Designing a minibinder for YbdG

The target is the miniconductance mechanosensitive channel YbdG.

Target sequence: MQEAGGRRIERALYIDMTSIKFCDDEMLARYSKFRLIEDYLAKKTKEIDAYNKQLAIDSSRVDGRHLTNIGTFRAYVDAYLAHNPKVHKSMTRMVRQLSPTEHGLPLEIYVFTNTTEWAEYEGIQADIFDHIIAVAAEFDLRIFQNPTGHDLSEVRKTFTN

Starting binder: DRMLRRMLRLFRNLDDEELALGFELVKQWQEYKANGRDPEGYERFKEDFRRYMGEERAREAFR

Modelled complex:
């Protein structure tokens, strides 16, 4: 039992690949209401606008830069964890997008709670993931429900363990 | 599904914008399969793949 430390949360959400898309004006209007990502959206929009304006002036038009719902959601999750009083402020805090899989795009949460007590840790973890899952829908994202059916869930491994 | 696994390998290390386009291709592939593998659907998938991911990745995907 550690009185001054924390317990590690290392767990991924699997984002349904088919819900990931460029942001349209309606999406951006809704996303701009989230205070936690206000600075992110302002900065990113300026970068994108500058890039797209240069393309329009100098070259044939094809594809511009765009905001995405996944990038915006990831920024929200990062800010949410940074401002969460139950998350340890001085220990590692990362939100990692891992390689895509048949189960979806993993978004890994790697943080430490402010407590080492098991029951408190479990409650903090549940609260964090309940919030993040509920918010995913606000960013037009679906949490992955296995699109390949039972193939992977039925893999029965007879390990020589 | 070999094509799906191939696409996921090709989409490693893509940025968010490239991933949005790549996952649209995954959606098209799944729709193509669900709709009876229509030959015109396959040709549209190949053309969009080339347009979204570039010639190099398209050549690798359709070898």
């Amino acid at each position: 039992m550690q009185e001054a430390g924390g317990r590690r949360i290392e767990r991924a959400l699997y984002i349904d690949m088919t819900s990931i898309k460029f942001c349209d004006d309606e999406m951006l209007a809704r996303y701009s209401k989230f205070r936690l990502i206000e600075d992110y959206l302002a900065k990113k929009t300026k970068e994108i606008d500058a890039y797209n304006k240069q393309l329009a002036i100098d070259s044939s038009r094809v594809d511009g830069r765009h905001l995405t719902n996944i990038g915006t959601f990831r920024a929200y999750v990062d800010a949410y964890l940074a401002h969460n009083p139950k998350v340890h402020k001085s220990m590692t805090r990362m939100v990692r997008q891992l390689s895509p899989t048949e189960h979806g795009l993993p978004l890994e949460i790697y943080v430490f709670t402010n407590t080492t007590e098991w029951a408190e840790y479990e409650g903090i973890q549940a609260d964090i993931f309940d919030h993040i899952i509920a918010v995913a829908a606000e960013f037009d994202l679906r949490i992955f429900q296995n699109p390949t059916g039972h193939d992977l869930s039925e893999v029965r491994k007879t390990f020589t363990n | 599904d070999r094509m799906l696994r191939r696409m996921l390998r090709l989409f490693r290390n893509l940025d968010d914008e490239e991933l949005a386009l790549g996952f649209e291709l995954v959606k098209q592939w799944q729709e193509y399969k669900a709709n009876g593998r229509d030959p015109e659907g396959y040709e549209r998938f190949k053309e969009d793949f080339r347009r979204y991911m570039g010639e190099e990745r398209a050549r690798e995907a359709f070898r």

All structures and effects here come from comparing computed models, not from measurements.

1. Problem: What happens on changing the binder's glutamate 17 to aspartate and glycine 22 to leucine? Glu17 touches target Phe22, salt-bridges Arg65 and hydrogen-bonds to the His66 backbone; Gly22 has no regular contact. Solution: The pair is predicted to weaken binding, so the starting binder remains the template. No reliable placement emerges. Leucine may crowd the binder's fold, but neither substitution is tested alone.

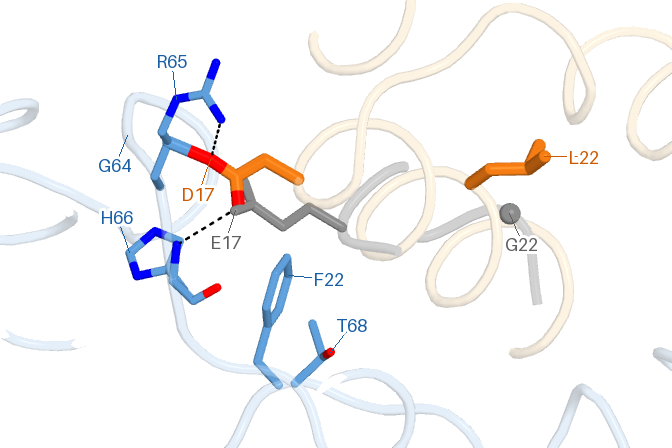
Glutamate 17 to aspartate and glycine 22 to leucine, old side chains gray and new orange, with target residues including Phe22, Arg65 and His66 in blue. In every panel, a dashed line is a polar contact in that particular model; the description keeps to bonds found in a majority of the models.

2. Problem: Binder Leu8 lies against target Met17 and Pro100 through Glu102, while binder Asp16 meets target Thr68 and Ile70 and salt-bridges Arg74. How do leucine 8 to glutamine and aspartate 16 to threonine fare? Solution: They are predicted to destabilize the complex greatly. The binder's position becomes uncertain, perhaps through losing hydrophobic packing, a charge pair, or both.

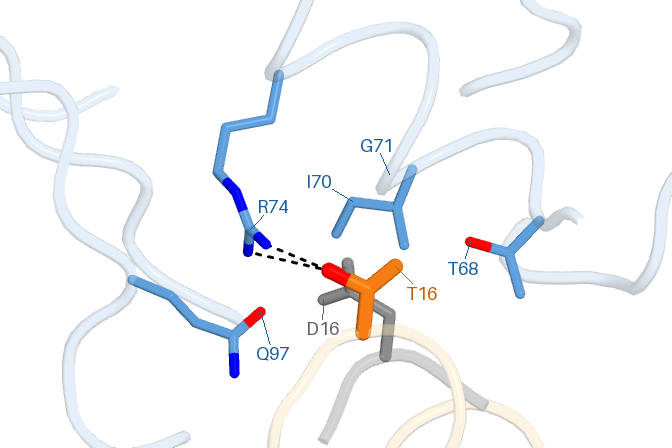
Aspartate 16 to threonine, with target Thr68, Ile70 and Arg74.

3. Problem: What about alanine 20 to valine with glutamine 30 to tyrosine? The alanine contacts target Lys21 and Phe22; the glutamine grazes Thr18. Solution: This candidate is predicted to strengthen binding and becomes the template. Val20 adds target Ile20 and Thr68 to its contacts, while Tyr30 only brushes target Thr158. Valine plausibly fills spare room, though tyrosine may also contribute.

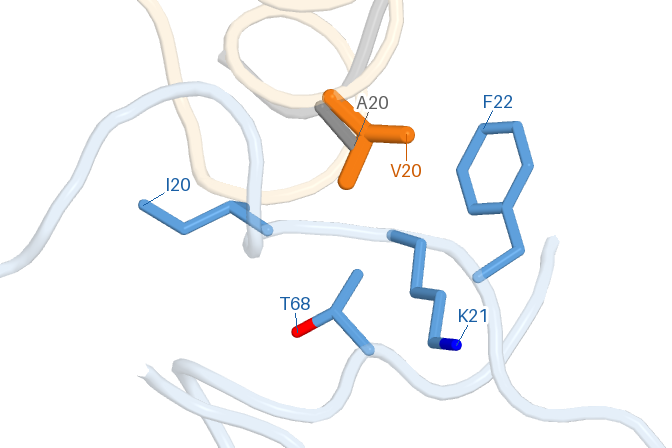
Alanine 20 to valine, with target Ile20, Lys21, Phe22 and Thr68.

4. Problem: Binder Asp16 pairs with target Arg74, and binder Leu21 rests on target Phe22. What follows from aspartate 16 to phenylalanine and leucine 21 to glutamate? Solution: Together they are predicted to be very harmful. No dependable arrangement appears; removing the arginine's partner and putting a charge against an aromatic ring could both be costly.

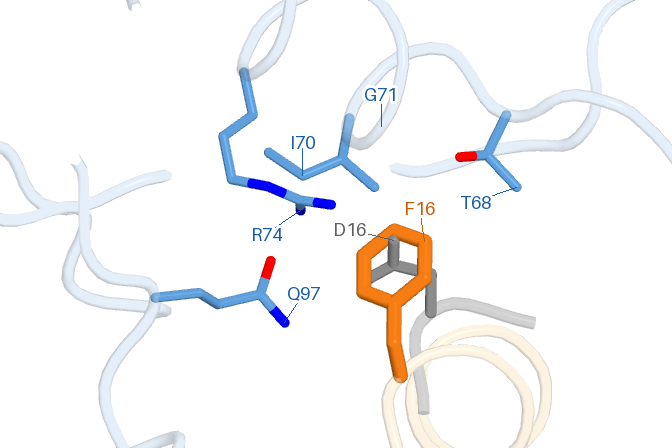
Aspartate 16 to phenylalanine, with target Thr68, Ile70 and Arg74.

5. Problem: Do arginine 12 to serine and tyrosine 52 to isoleucine matter? The arginine, in a binder loop, skims target Ser99 and Pro100; the tyrosine, in helix 3, has no lasting contact. Solution: They are predicted to stabilize the complex, and both enter the template. Their contacts look unchanged, but binder Arg5 now lies against target Glu102. A subtle adjustment of the fold may be responsible.

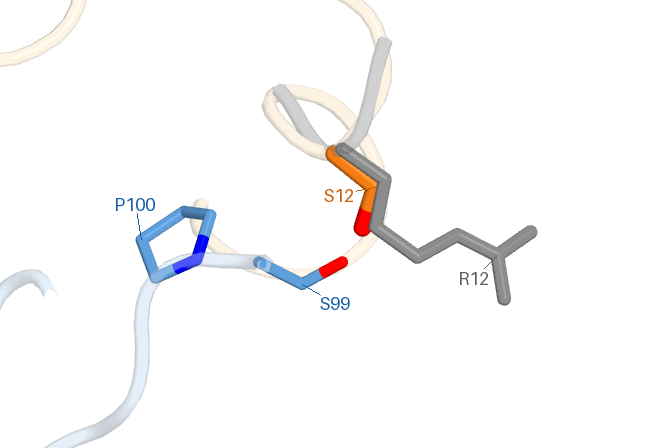
Arginine 12 to serine, with target Ser99 and Pro100.

6. Problem: Binder Ser12 lightly touches target Ser99 and Pro100, and Arg57, in binder helix 4, is off the interface. What do serine 12 to glutamate and arginine 57 to lysine do? Solution: They are predicted to be harmless, with no clear gain, so the template stands. Contacts stay similar, suggesting that these peripheral sites tolerate some variation.

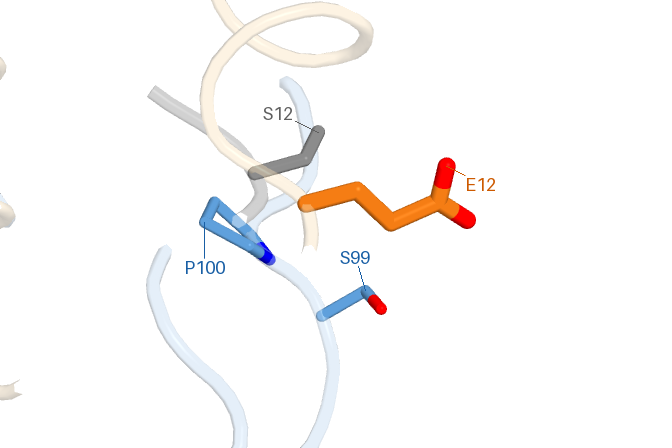
Serine 12 to glutamate, with target Ser99 and Pro100.

7. Problem: How does the binder respond to aspartate 16 to tryptophan and arginine 57 to tryptophan? In this template Asp16 hydrogen-bonds to target Gln97 besides pairing with Arg74; binder Arg57 has no steady partner. Solution: A large weakening of binding is predicted, with no trustworthy placement. Three different replacements of Asp16 have now accompanied steep losses, suggesting a need for its small, acidic side chain, although each came with another substitution.

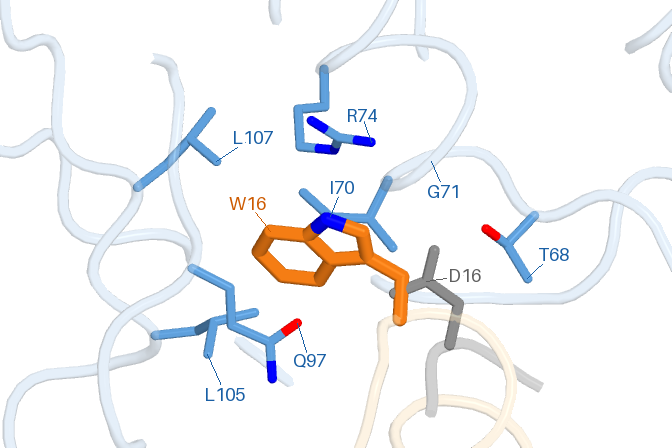
Aspartate 16 to tryptophan, with target Ile70, Arg74 and Gln97.

8. Problem: Binder Phe11 grazes target Pro100, while binder Phe23 nestles among target Met17, Ile20, Pro100 and Leu105. What comes of phenylalanine 11 to leucine and phenylalanine 23 to isoleucine? Solution: The pair is predicted to destabilize the complex. The binder shifts: Leu11 and Ser12 settle against target Pro100 and Ser99, but Ile23 keeps only target Met17 and Ile20. Binder Arg5 loses target Glu102, and binder Leu8 loses target Met17. Isoleucine may be too short to span this hydrophobic patch.

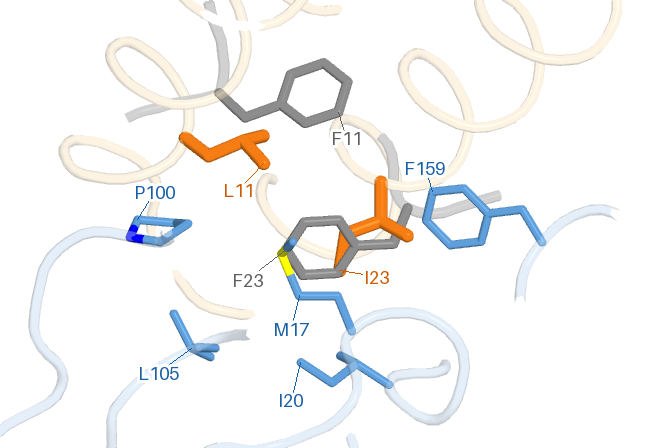
Phenylalanine 23 to isoleucine and phenylalanine 11 to leucine, with target Met17, Ile20, Pro100 and Leu105.

9. Problem: What if glutamate 17 to aspartate comes with glutamate 18 to lysine? In binder helix 2, Glu17 engages target Phe22, Arg65 and His66, while Glu18 lacks a consistent contact. Solution: This combination is predicted to strengthen binding and becomes the template. Asp17 preserves the glutamate's interactions, and Lys18 hydrogen-bonds to the backbone of target Val62. Binder Ser12 gains a hydrogen bond to target Ser99, and binder Leu19 and Leu21 reach target Leu105 and Arg61, respectively. The broader interface probably explains the gain, and aspartate's fit casts suspicion on Leu22 in the first candidate.

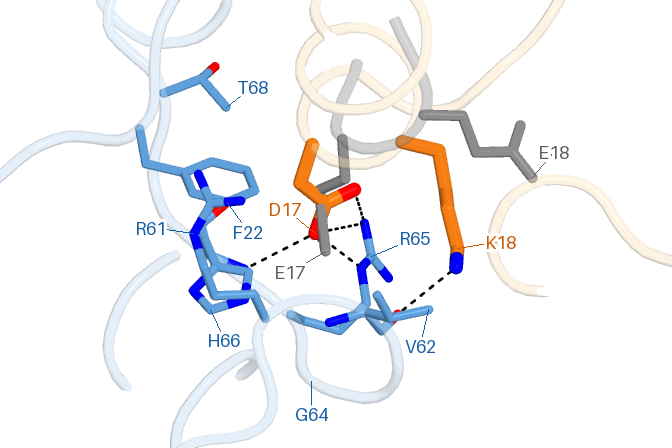
Glutamate 17 to aspartate and glutamate 18 to lysine, with target Phe22, Val62, Arg65 and His66.

10. Problem: Binder Asp17 salt-bridges target Arg65, and binder Val20 sits among target Ile20, Lys21, Phe22 and Thr68. Where do aspartate 17 to valine and valine 20 to tryptophan lead? Solution: They are predicted to weaken binding sharply, leaving the binder's position unresolved. Valine cannot form the salt bridge, and tryptophan probably overfills its site.

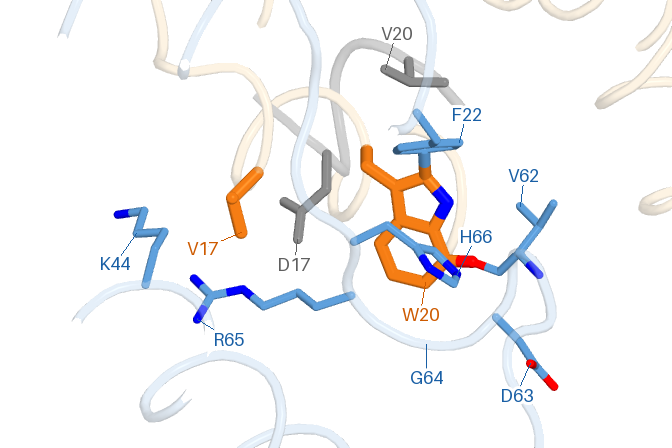
Aspartate 17 to valine and valine 20 to tryptophan, with target Phe22, Arg65 and His66.

11. Problem: What is the effect of arginine 2 to glutamate and phenylalanine 11 to alanine, both in helix 1? The arginine has no regular target contact, and the phenylalanine only brushes target Pro100. Solution: The complex is predicted to be greatly destabilized, with no reliable arrangement. Such sparse contacts do not explain this; the ring may support the binder's own fold.

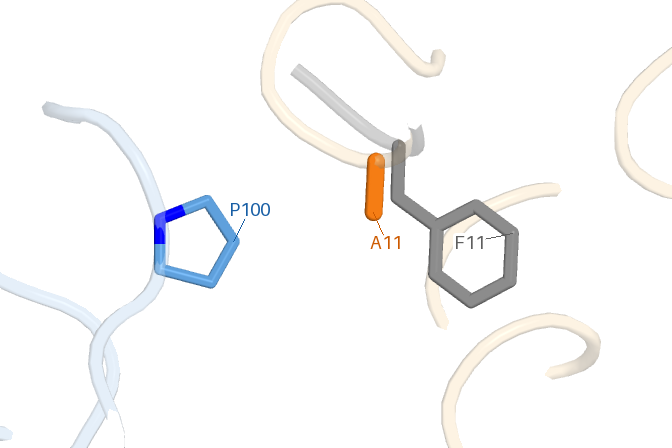
Phenylalanine 11 to alanine, with target Pro100.

12. Problem: And phenylalanine 11 to alanine with glycine 22 to leucine? The ring skims target Pro100, while the glycine has no target partner. Solution: This pair is predicted to be very harmful. Ala11 contacts target Pro100 and Leu22 adds no contact, but binder Arg5 loses its salt bridge to target Glu102, and binder Leu8 its packing there. Helix 1 may sit differently.

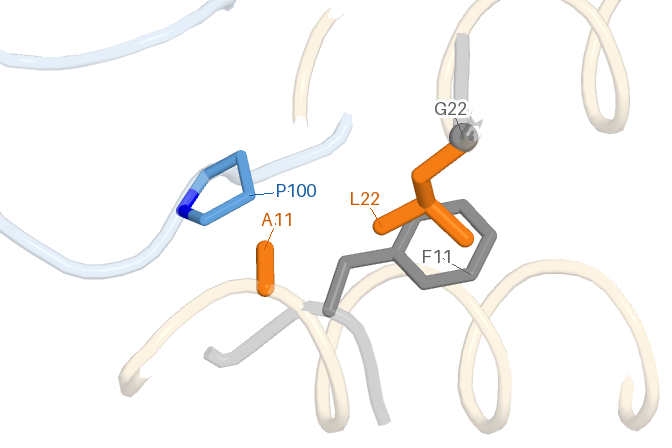
Phenylalanine 11 to alanine and glycine 22 to leucine, with target Pro100.

13. Problem: Binder Phe11 grazes target Pro100, and the binder's loop residue Asn13 holds no steady contact. How do phenylalanine 11 to alanine and asparagine 13 to glycine compare with the template? Solution: Much weaker binding is predicted. The contacts are essentially unchanged and offer no explanation, though a structural role for Phe11 would fit.

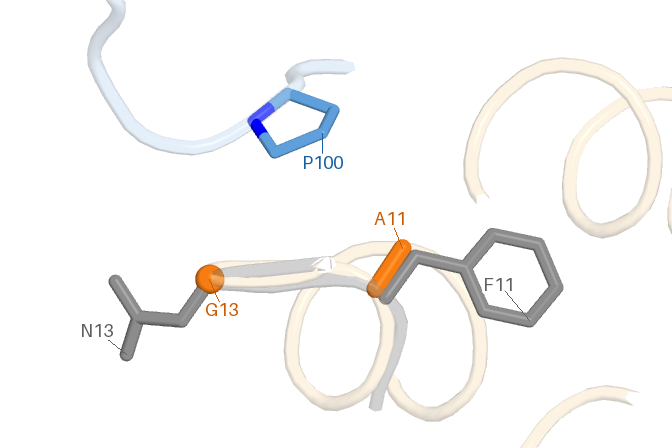
Phenylalanine 11 to alanine and asparagine 13 to glycine, with target Pro100.

14. Problem: What results from methionine 53 to leucine and arginine 57 to tyrosine, in helices 3 and 4, where neither residue engages the target? Solution: They are predicted to be harmful. Both stay off the interface, yet binder Asp17 loses target Phe22 as binder Phe11 settles onto target Pro100. The effect may travel through the helical bundle.

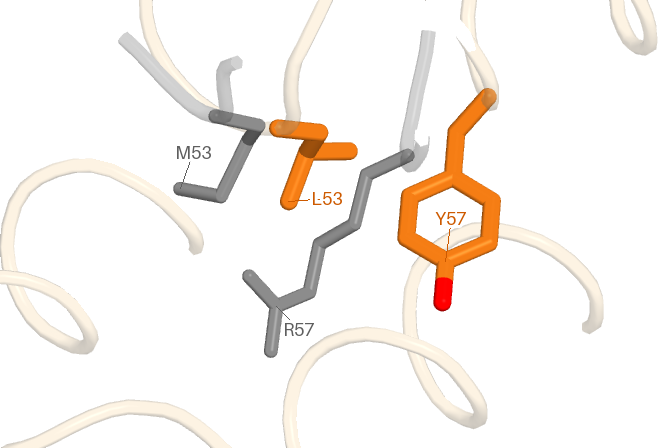
Methionine 53 to leucine and arginine 57 to tyrosine, with no target residue near enough to draw.

15. Problem: Neither Gly22 in binder helix 2 nor Ala61 in helix 4 regularly meets the target. What of glycine 22 to leucine and alanine 61 to leucine? Solution: These are predicted to destabilize the complex severely. Neither leucine reaches the target. Binder Leu4 and Tyr30 gain target Phe159 and Thr158, but binder Ser12 and Leu21 lose their interactions with target Ser99 and Arg61. Added bulk may distort the bundle.

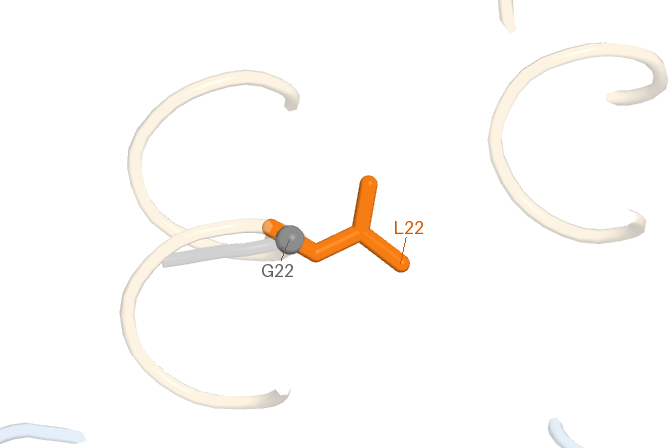
Glycine 22 to leucine, with no target residue near enough to draw.

16. Problem: How does phenylalanine 11 to alanine combine with methionine 53 to leucine? Only the phenylalanine touches the target, lightly, at Pro100. Solution: The candidate is predicted to weaken binding greatly. Ala11 still brushes that proline, binder Ser12 trades its hydrogen bond to target Ser99 for simple packing, and binder Arg5 loses its salt bridge to target Glu102. Alanine 11 accompanies large losses with four different partners, which strongly suggests that the ring matters.

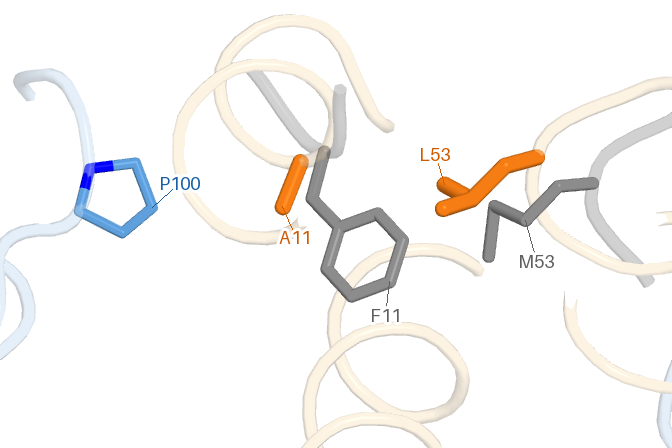
Phenylalanine 11 to alanine and methionine 53 to leucine, with target Pro100.

The best design is candidate 9, predicted to bind far more strongly than the start. It carries Ser12, Asp17, Lys18, Val20, Tyr30 and Ile52.

Final binder: DRMLRRMLRLFSNLDDDKLVLGFELVKQWYEYKANGRDPEGYERFKEDFRRIMGEERAREAFR

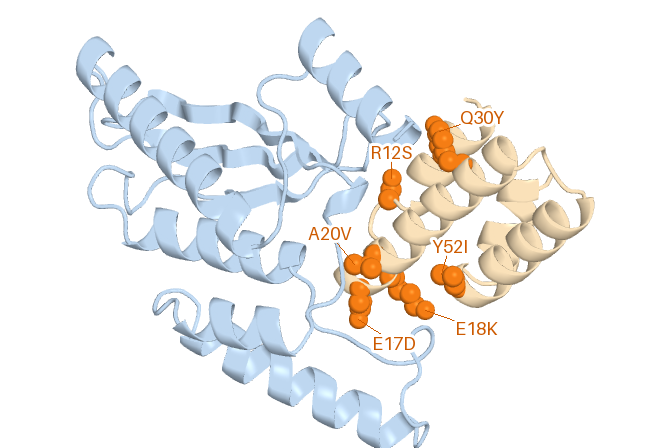
The final complex, with the target pale blue, the binder pale orange and side chains that differ from the start as orange spheres.

The predictions favor an interface centered on binder helix 2. Aspartates at 16 and 17 pair with target Arg74 and Arg65, and lysine at 18 reaches the target's Val62 backbone. Hydrophobic binder residues follow: a compact valine at 20 and leucine at 21 against target Phe22, then phenylalanine at 23 across target Met17, Ile20 and Pro100. Binder Leu4, Arg5, Leu8 and Ser12 hold the target's loop from Ser99 to Glu102.

The models also favor keeping binder Phe11 large and Gly22 small, despite their scant target contact. Although every substitution was judged in a pair, the predictions advise against removing the acids at 16 and 17, putting a very bulky residue at 20, or giving up the rings at 11 and 23.